Target, aminoglycoside 6'-N-acetyltransferase from Planococcaceae: MEMSNWQGAAGICVNDKNEVLLVQQNMPEDDDKKWAVPASGAEPGESLRACCEREFFEETGLIVEAKEELTVKKGEYEDSAISFEVHYFRVEVKGGEINAEDPFGLILDVAWKPISDLADLNLAYPDDRALIEALMKN

Starting minibinder, 67 residues: ESVEARIERLLDEMARTSYVDTVDALRAEILSIVANSDLSGEFRRFVEAALAYIFRRNFRFIVYRAQ

Folding the sequences together gives this model.
């Protein structure tokens, strides 16, 4: 069995008002809408920085620059020969306007969320909470 | 149902599943239909763009399912 390796990037953007940019999505087979930082898989030949900037624009409408890499989340499915890497970048807004249009209805909302909301948000990836909070002012 | 409508339905199914084996099977089925059908250049470009977009989005579902 040959292992499929999937690589992608996620972008964490905190603004001057101490808010993080999140997207809301309908997760398959779940009744709950969940929040996450913008993220997607890389195209063939695409650098992870370029992936982060492209996906951020596609999901939010904002033009960003990927800055330092913060961490890499790795995992694999023992029973399905799949492995993955998610590279997390801090990003800064350079332009654009928030636009939540999505042709398949996968992105339901795009919003800046203050640190006071973060504890109660239903996050798709709970482990991201600590990383997001580390970038925010307390 | 037209070939185009069938492809569009399969793309929609592909976009809404978190199971990698199902994604792989749907992608393979769509590509087979494209290879065996007389489709316009415009529609072929639409399918290629849609497959690329859906593939990139399925990544987050793979990560979600793994946790």
């Amino acid at each position: 069995m040959e292992m499929s390796n999937w690589q992608g990037a996620a972008g964490i953007c905190v603004n001057d008002k101490n808010e993080v940019l999140l997207v809301q999505q309908n997760m398959p087979e779940d009744d709950d809408k969940k929040w996450a930082v913008p993220a997607s898989g890389a195209e063939p030949g695409e650098s992870l920085r370029a992936c982060c900037e492209r996906e951020f624009f596609e999901e939010t409408g904002l033009i960003v620059e990927a800055k330092e890499e913060l961490t890499v989340k790795k995992g694999e499915y023992e029973d399905s020969a799949i492995s993955f890497e998610v590279h997390y970048f801090r990003v800064e807004v350079k332009g654009g306007e928030i636009n939540a249009e999505d042709p398949f209805g996968l992105i339901l909302d795009v919003a800046w969320k203050p640190i006071s909301d973060l504890a109660d948000l239903n996050l798709a990836y709970p482990d991201d909470r600590a990383l997001i909070e580390a970038l925010m002012k307390n | 149902e037209s070939v185009e409508a069938r492809i569009e339905r399969l793309l929609d199914e592909m976009a809404r599943t978190s199971y990698v084996d199902t994604v792989d099977a749907l992608r393979a089925e769509i590509l087979s239909i494209v290879a065996n059908s007389d489709l316009s250049g415009e529609f072929r470009r639409f399918v290629e763009a849609a497959l690329a977009y859906i593939f990139r989005r399925n990544f987050r579902f793979i990560v979600y399912r793994a946790q």

The site combines a largely hydrophobic strand surface (target W6, Y77, I82, F84 and V86), loops bearing M27, F104 and Y125, and acidic residues including E29, E43, E58 and E59. The binder engages it mainly through helix 3. All structures and binding outcomes here are computed predictions of the interface, and none has been tested experimentally. Each variant is built on and compared with the reference, the best design up to that point.

For V20E, predicted binding is flat. In helix 2, binder V20 rests against target W6 and I82. Glutamate keeps both contacts and adds hydrogen bonds to target S4 and W6, a gain perhaps offset by the cost of partly burying a charge. The starting design remains the reference.

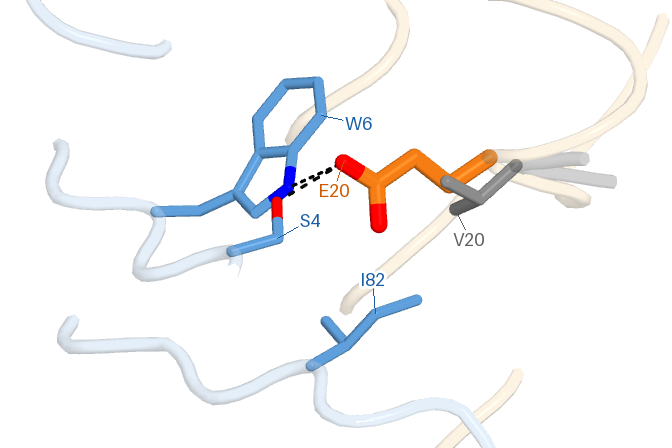
V20E beside target S4, W6 and I82, with the old side chain gray, the new one orange and target residues blue. In every panel, a dashed line is a polar contact in that particular model; only those that persist from model to model count as bonds in the text.

With F55M, modelled affinity stays level. Methionine at this helix 3 position lies against target W6, as phenylalanine does, suggesting that the contact does not require an aromatic ring. The change is not kept.

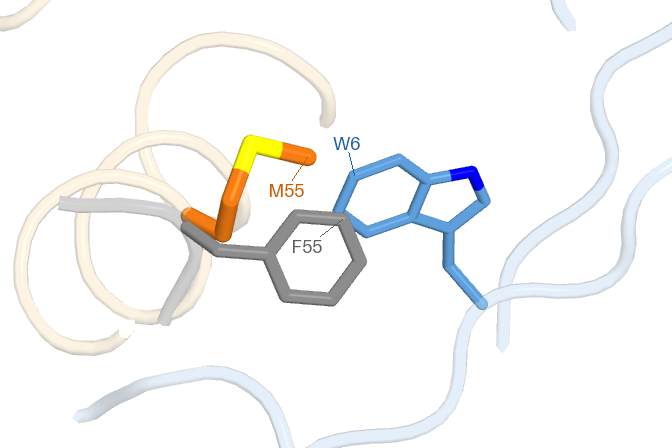
F55M beside target W6.

Swapped into the reference, V63W/Y64W impairs predicted binding. Binder V63 sits among target F84, V86 and Y125, while binder Y64 contacts target M27, K34, A124 and Y125 and hydrogen-bonds to D30. The variant cannot be placed reliably on the target. The indole rings may be too bulky here, but the effects of the two changes cannot be separated.

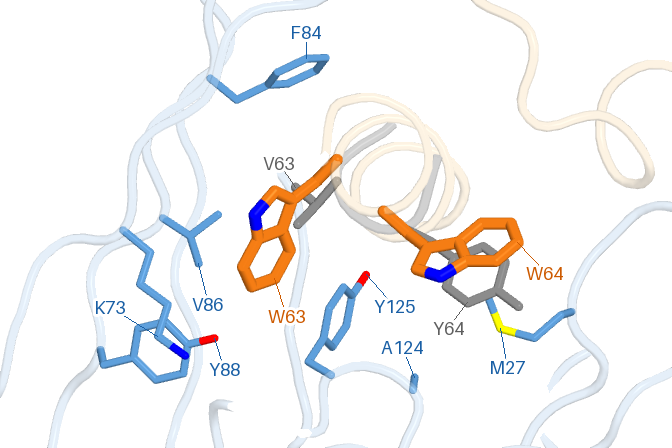
V63W/Y64W with target M27, F84, V86, A124 and Y125.

For R65D, predicted binding is down. Near the end of helix 3, binder R65 forms a salt bridge with target E29 and leans on Y77. The variant has no dependable bound model, but aspartate would presumably turn the attraction to E29 into repulsion.

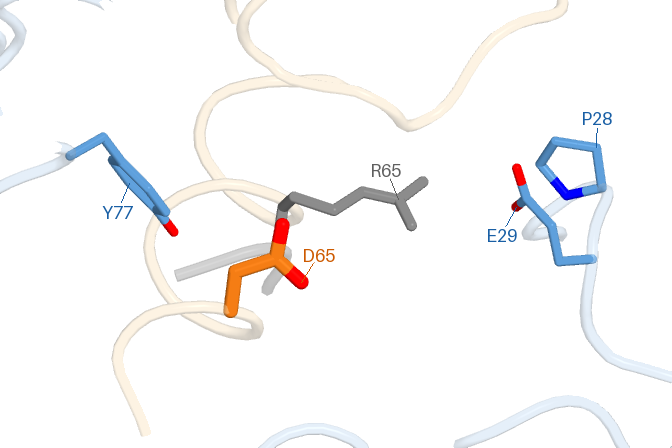
R65D with target P28, E29 and Y77.

With R56H/F59V, computed affinity falls. Binder R56 pairs with target E43 and E58, and binder F59 fills a surface formed by target W6, Q7, G8, S40, G41 and V86. The new binding geometry is uncertain. Either a mostly neutral histidine among acids or a valine too small for that surface could be responsible.

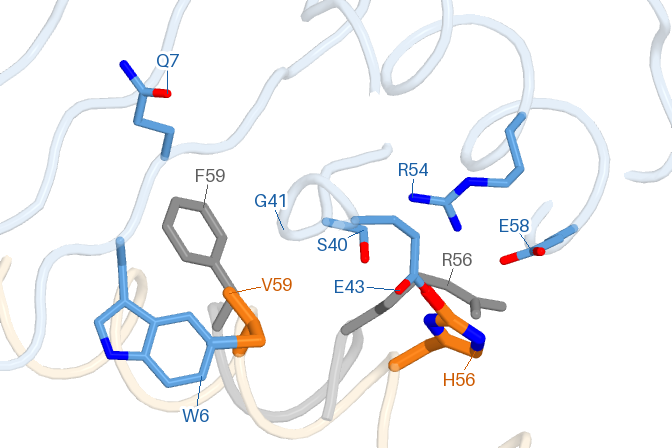
R56H/F59V with target W6, S40, G41, E43 and E58.

Introducing R60L greatly boosts predicted binding. In helix 3, binder R60 hydrogen-bonds to target Q25 and the A39 backbone and forms a salt bridge with E59. Leucine gives these up, keeping the packing against target A39 and a main-chain hydrogen bond to Y125. Elsewhere, binder S18 and Y19 gain hydrogen bonds to target W6 and S80, respectively. Arginine's polar contacts may not repay the cost of stripping water from it, so a smaller nonpolar residue could fit better. This variant becomes the reference.

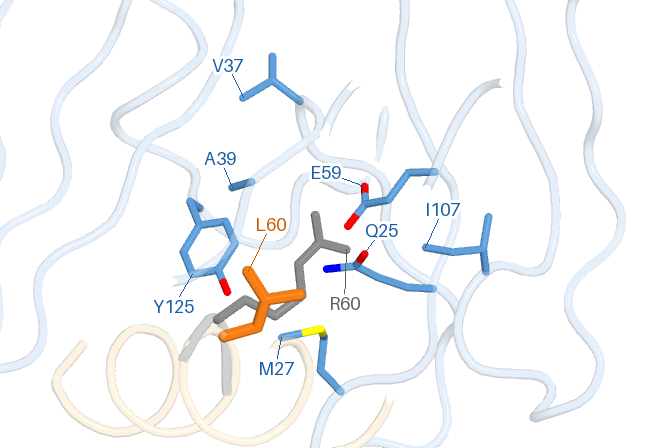
R60L with target Q25, A39, E59 and Y125.

For F46Y/F55R, predicted binding is flat. Binder F46 rests on target F104, which tyrosine only grazes. In this reference, binder F55 reaches target W6, G41, A42 and E43, whereas arginine retains only W6. The binder shifts, gaining contacts with target F104 through its L11, A15 and R16 while losing the S18 and Y19 hydrogen bonds. These effects may cancel, and the pair is not kept.

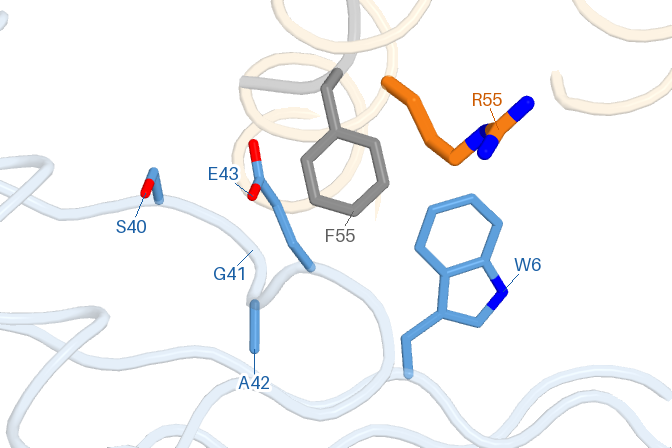
F55R with target W6, G41, A42 and E43.

With Y19T/V63F, modelled affinity falls sharply. Binder loop residue Y19 touches target S4 and I82 and bonds to the S80 backbone, which the shorter threonine may not reach. No trustworthy arrangement emerges for the variant. Crowding against target F84, V86 and Y125 would fit both substitutions of binder V63, although neither is tested alone.

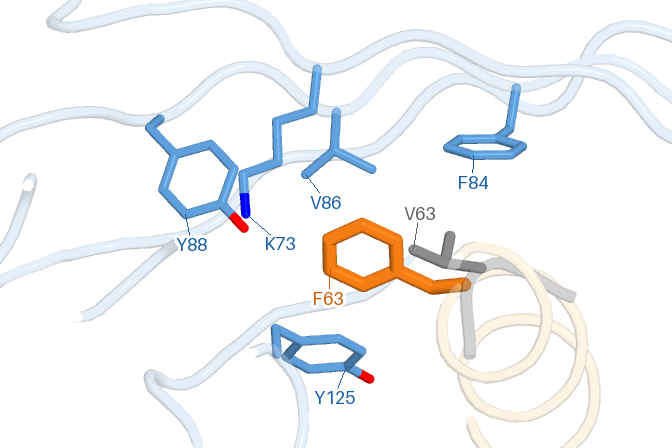
V63F with target F84, V86 and Y125.

Placed in the reference, F59L impairs predicted binding. Leucine still meets target W6, G8, G41 and V86 but loses S40. The binder moves, and its S18 and Y19 lose their bonds to target W6 and S80. A broad, flat ring seems to cover this glycine-lined surface better than a branched side chain.

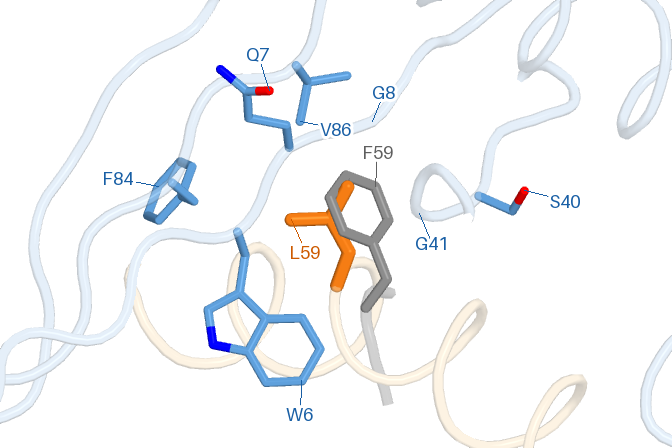
F59L with target W6, G8, S40, G41 and V86.

For V20E, now on the R60L background, predicted binding is down. Both residues touch target W6 and make a main-chain hydrogen bond to S4, so glutamate adds no bonds this time. Binder D21 also comes near the like-charged target E2, and binder D24 leaves target P44. An uncompensated charge could explain the difference from the earlier neutral result.

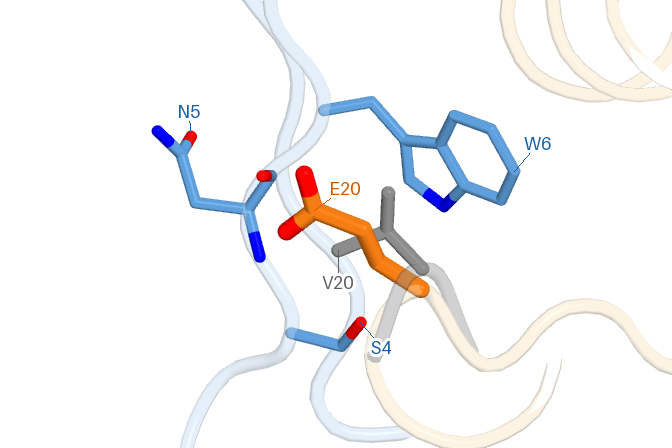
V20E with target S4, N5 and W6.

With V23W, computed affinity falls steeply. Binder V23, in helix 2, abuts target W6, which is also flanked by binder V20, F55 and F59. The variant's placement is unresolved, but there is probably too little room for another large ring.

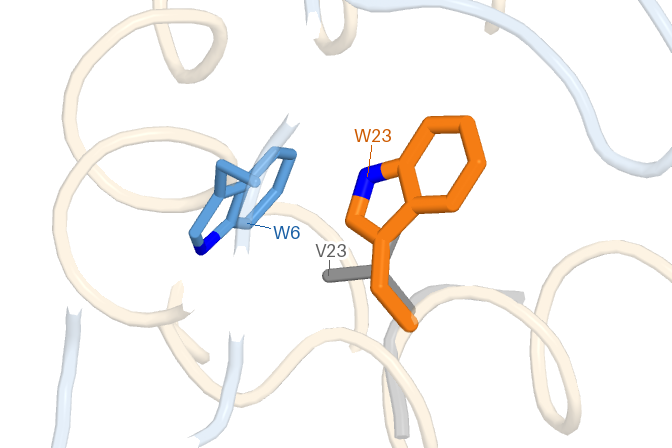
V23W, laid onto the earlier design's pose, beside target W6.

Swapping in F59H/F61W severely impairs predicted binding. In the reference, binder F59 covers the surface around target W6 and G41, and binder F61 lies on target M27 and P28. No reliable complex is obtained. Histidine may be too polar for the first site, or tryptophan too large for the second.

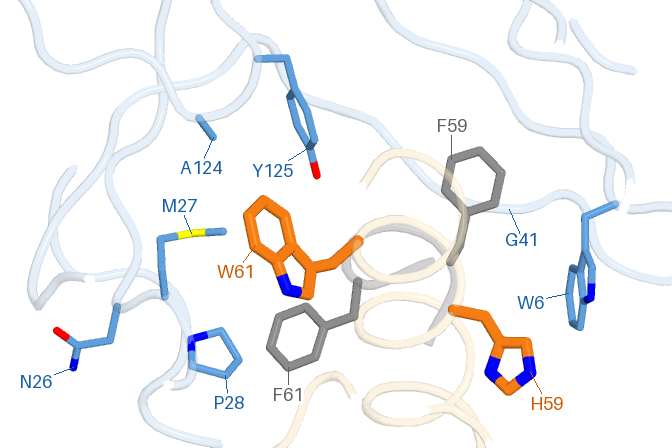
F59H/F61W with target W6, M27, P28 and G41.

For V23S/F61V, predicted binding is up. Both side chains shrink: serine only brushes target W6, and valine keeps target M27 but releases P28. Meanwhile, binder R27 settles against target E43, and binder R65 against target E29 and Y77. Less bulk may let neighbouring residues seat better, though neither change can be credited alone. Both are carried into the reference.

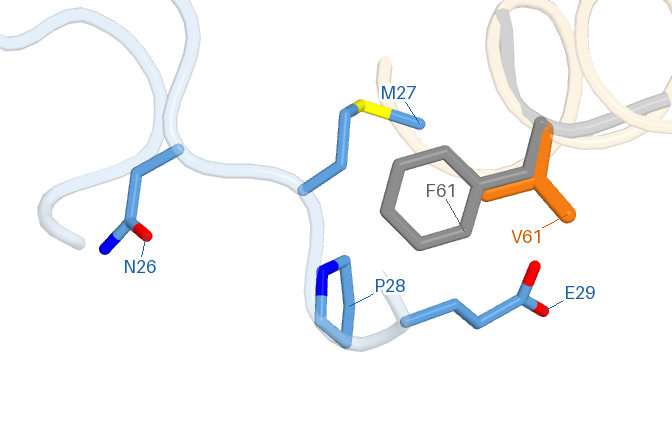
F61V with target M27, P28 and E29.

With F55R alone, modelled affinity rises. Arginine preserves phenylalanine's packing on target W6 and G41, and trades that on A42 and E43 for a hydrogen bond to the A42 backbone. Its aliphatic stem and polar tip appear to suit this boundary between an aromatic residue and an acidic loop. The earlier neutral result includes F46Y and lacks V23S/F61V, so the benefit may depend on context. This variant becomes the reference.

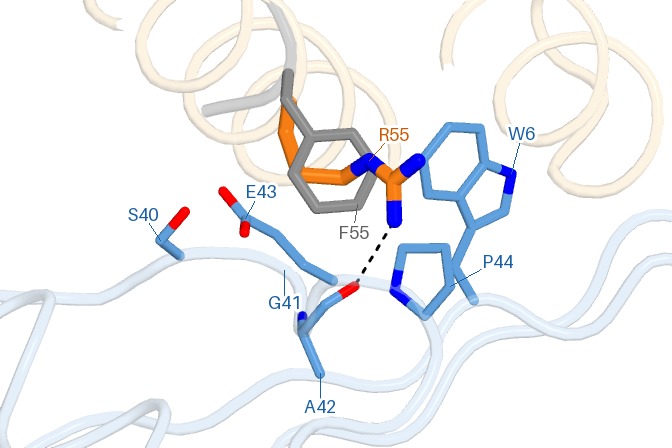
F55R with target W6, G41, A42 and E43.

Introducing A50S/R65I strongly impairs predicted binding. Serine, like alanine, touches target F104, while isoleucine keeps target Y77 but forfeits the salt bridge to E29. The binder repositions, adding contacts at target F104 and losing those of its S18 and Y19 with target W6, S4 and S80. The missing salt bridge would also fit the R65D result, although a hydroxyl against target F104 may contribute.

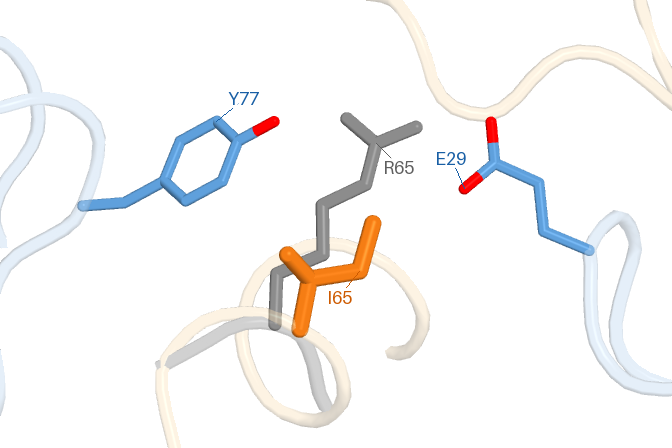
R65I with target E29 and Y77.

For Q67V, predicted binding is down. The binder's C-terminal glutamine hydrogen-bonds to the target A124 backbone and lies against Y125, whereas valine finds no lasting partner. Binder L60 also loses contacts with target A39 and Y125, and binder V61 with target M27, suggesting that glutamine secures this end of helix 3. The reference keeps Q67.

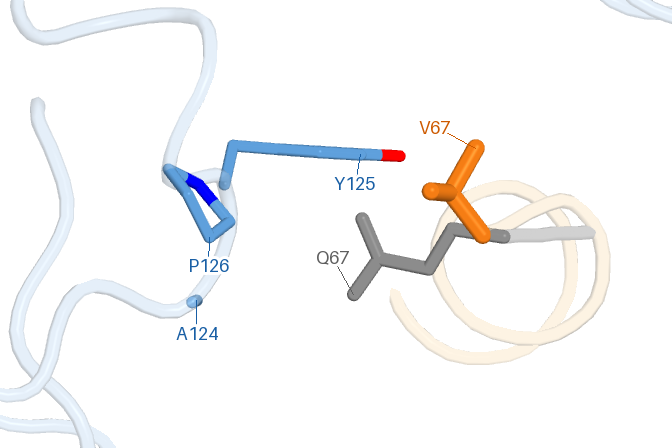
Q67V with target A124, Y125 and P126.

The best design overall carries V23S/F55R/R60L/F61V, has a confidently modelled interface, and is predicted to bind far better than the start: ESVEARIERLLDEMARTSYVDTSDALRAEILSIVANSDLSGEFRRFVEAALAYIRRRNFLVIVYRAQ

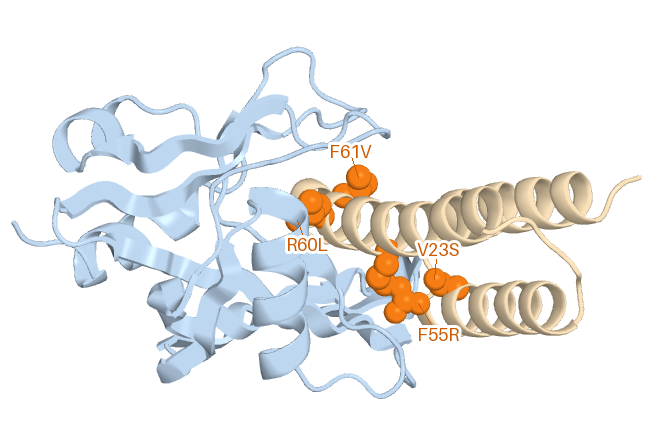
The final complex, with the target pale blue, the binder pale orange and side chains that differ from the start as orange spheres.

Against this target, the predictions favor a helix 3 with closely sized hydrophobic side chains. These are an aromatic F59 over target W6, G8 and G41, leucine in place of arginine at binder position 60 beside target A39, and probably a compact V63 against target F84, V86 and Y125. Small residues at binder positions 23 and 61 are favored as a pair.

Around this core, the favored polar contacts run from binder R55 to the target A42 backbone, from binder R65 to target E29, and from binder Q67 to the target A124 backbone. Binder R56 pairs with target E55, E58 and E59, and binder Y64 bonds to target D30 and K34, although neither is varied alone. The predictions disfavor tryptophan at binder position 23, an acid at 65, valine at 67 and, once L60 is present, glutamate at 20. They also disfavor every tested variant that replaces binder F59 or enlarges position 61 or 63.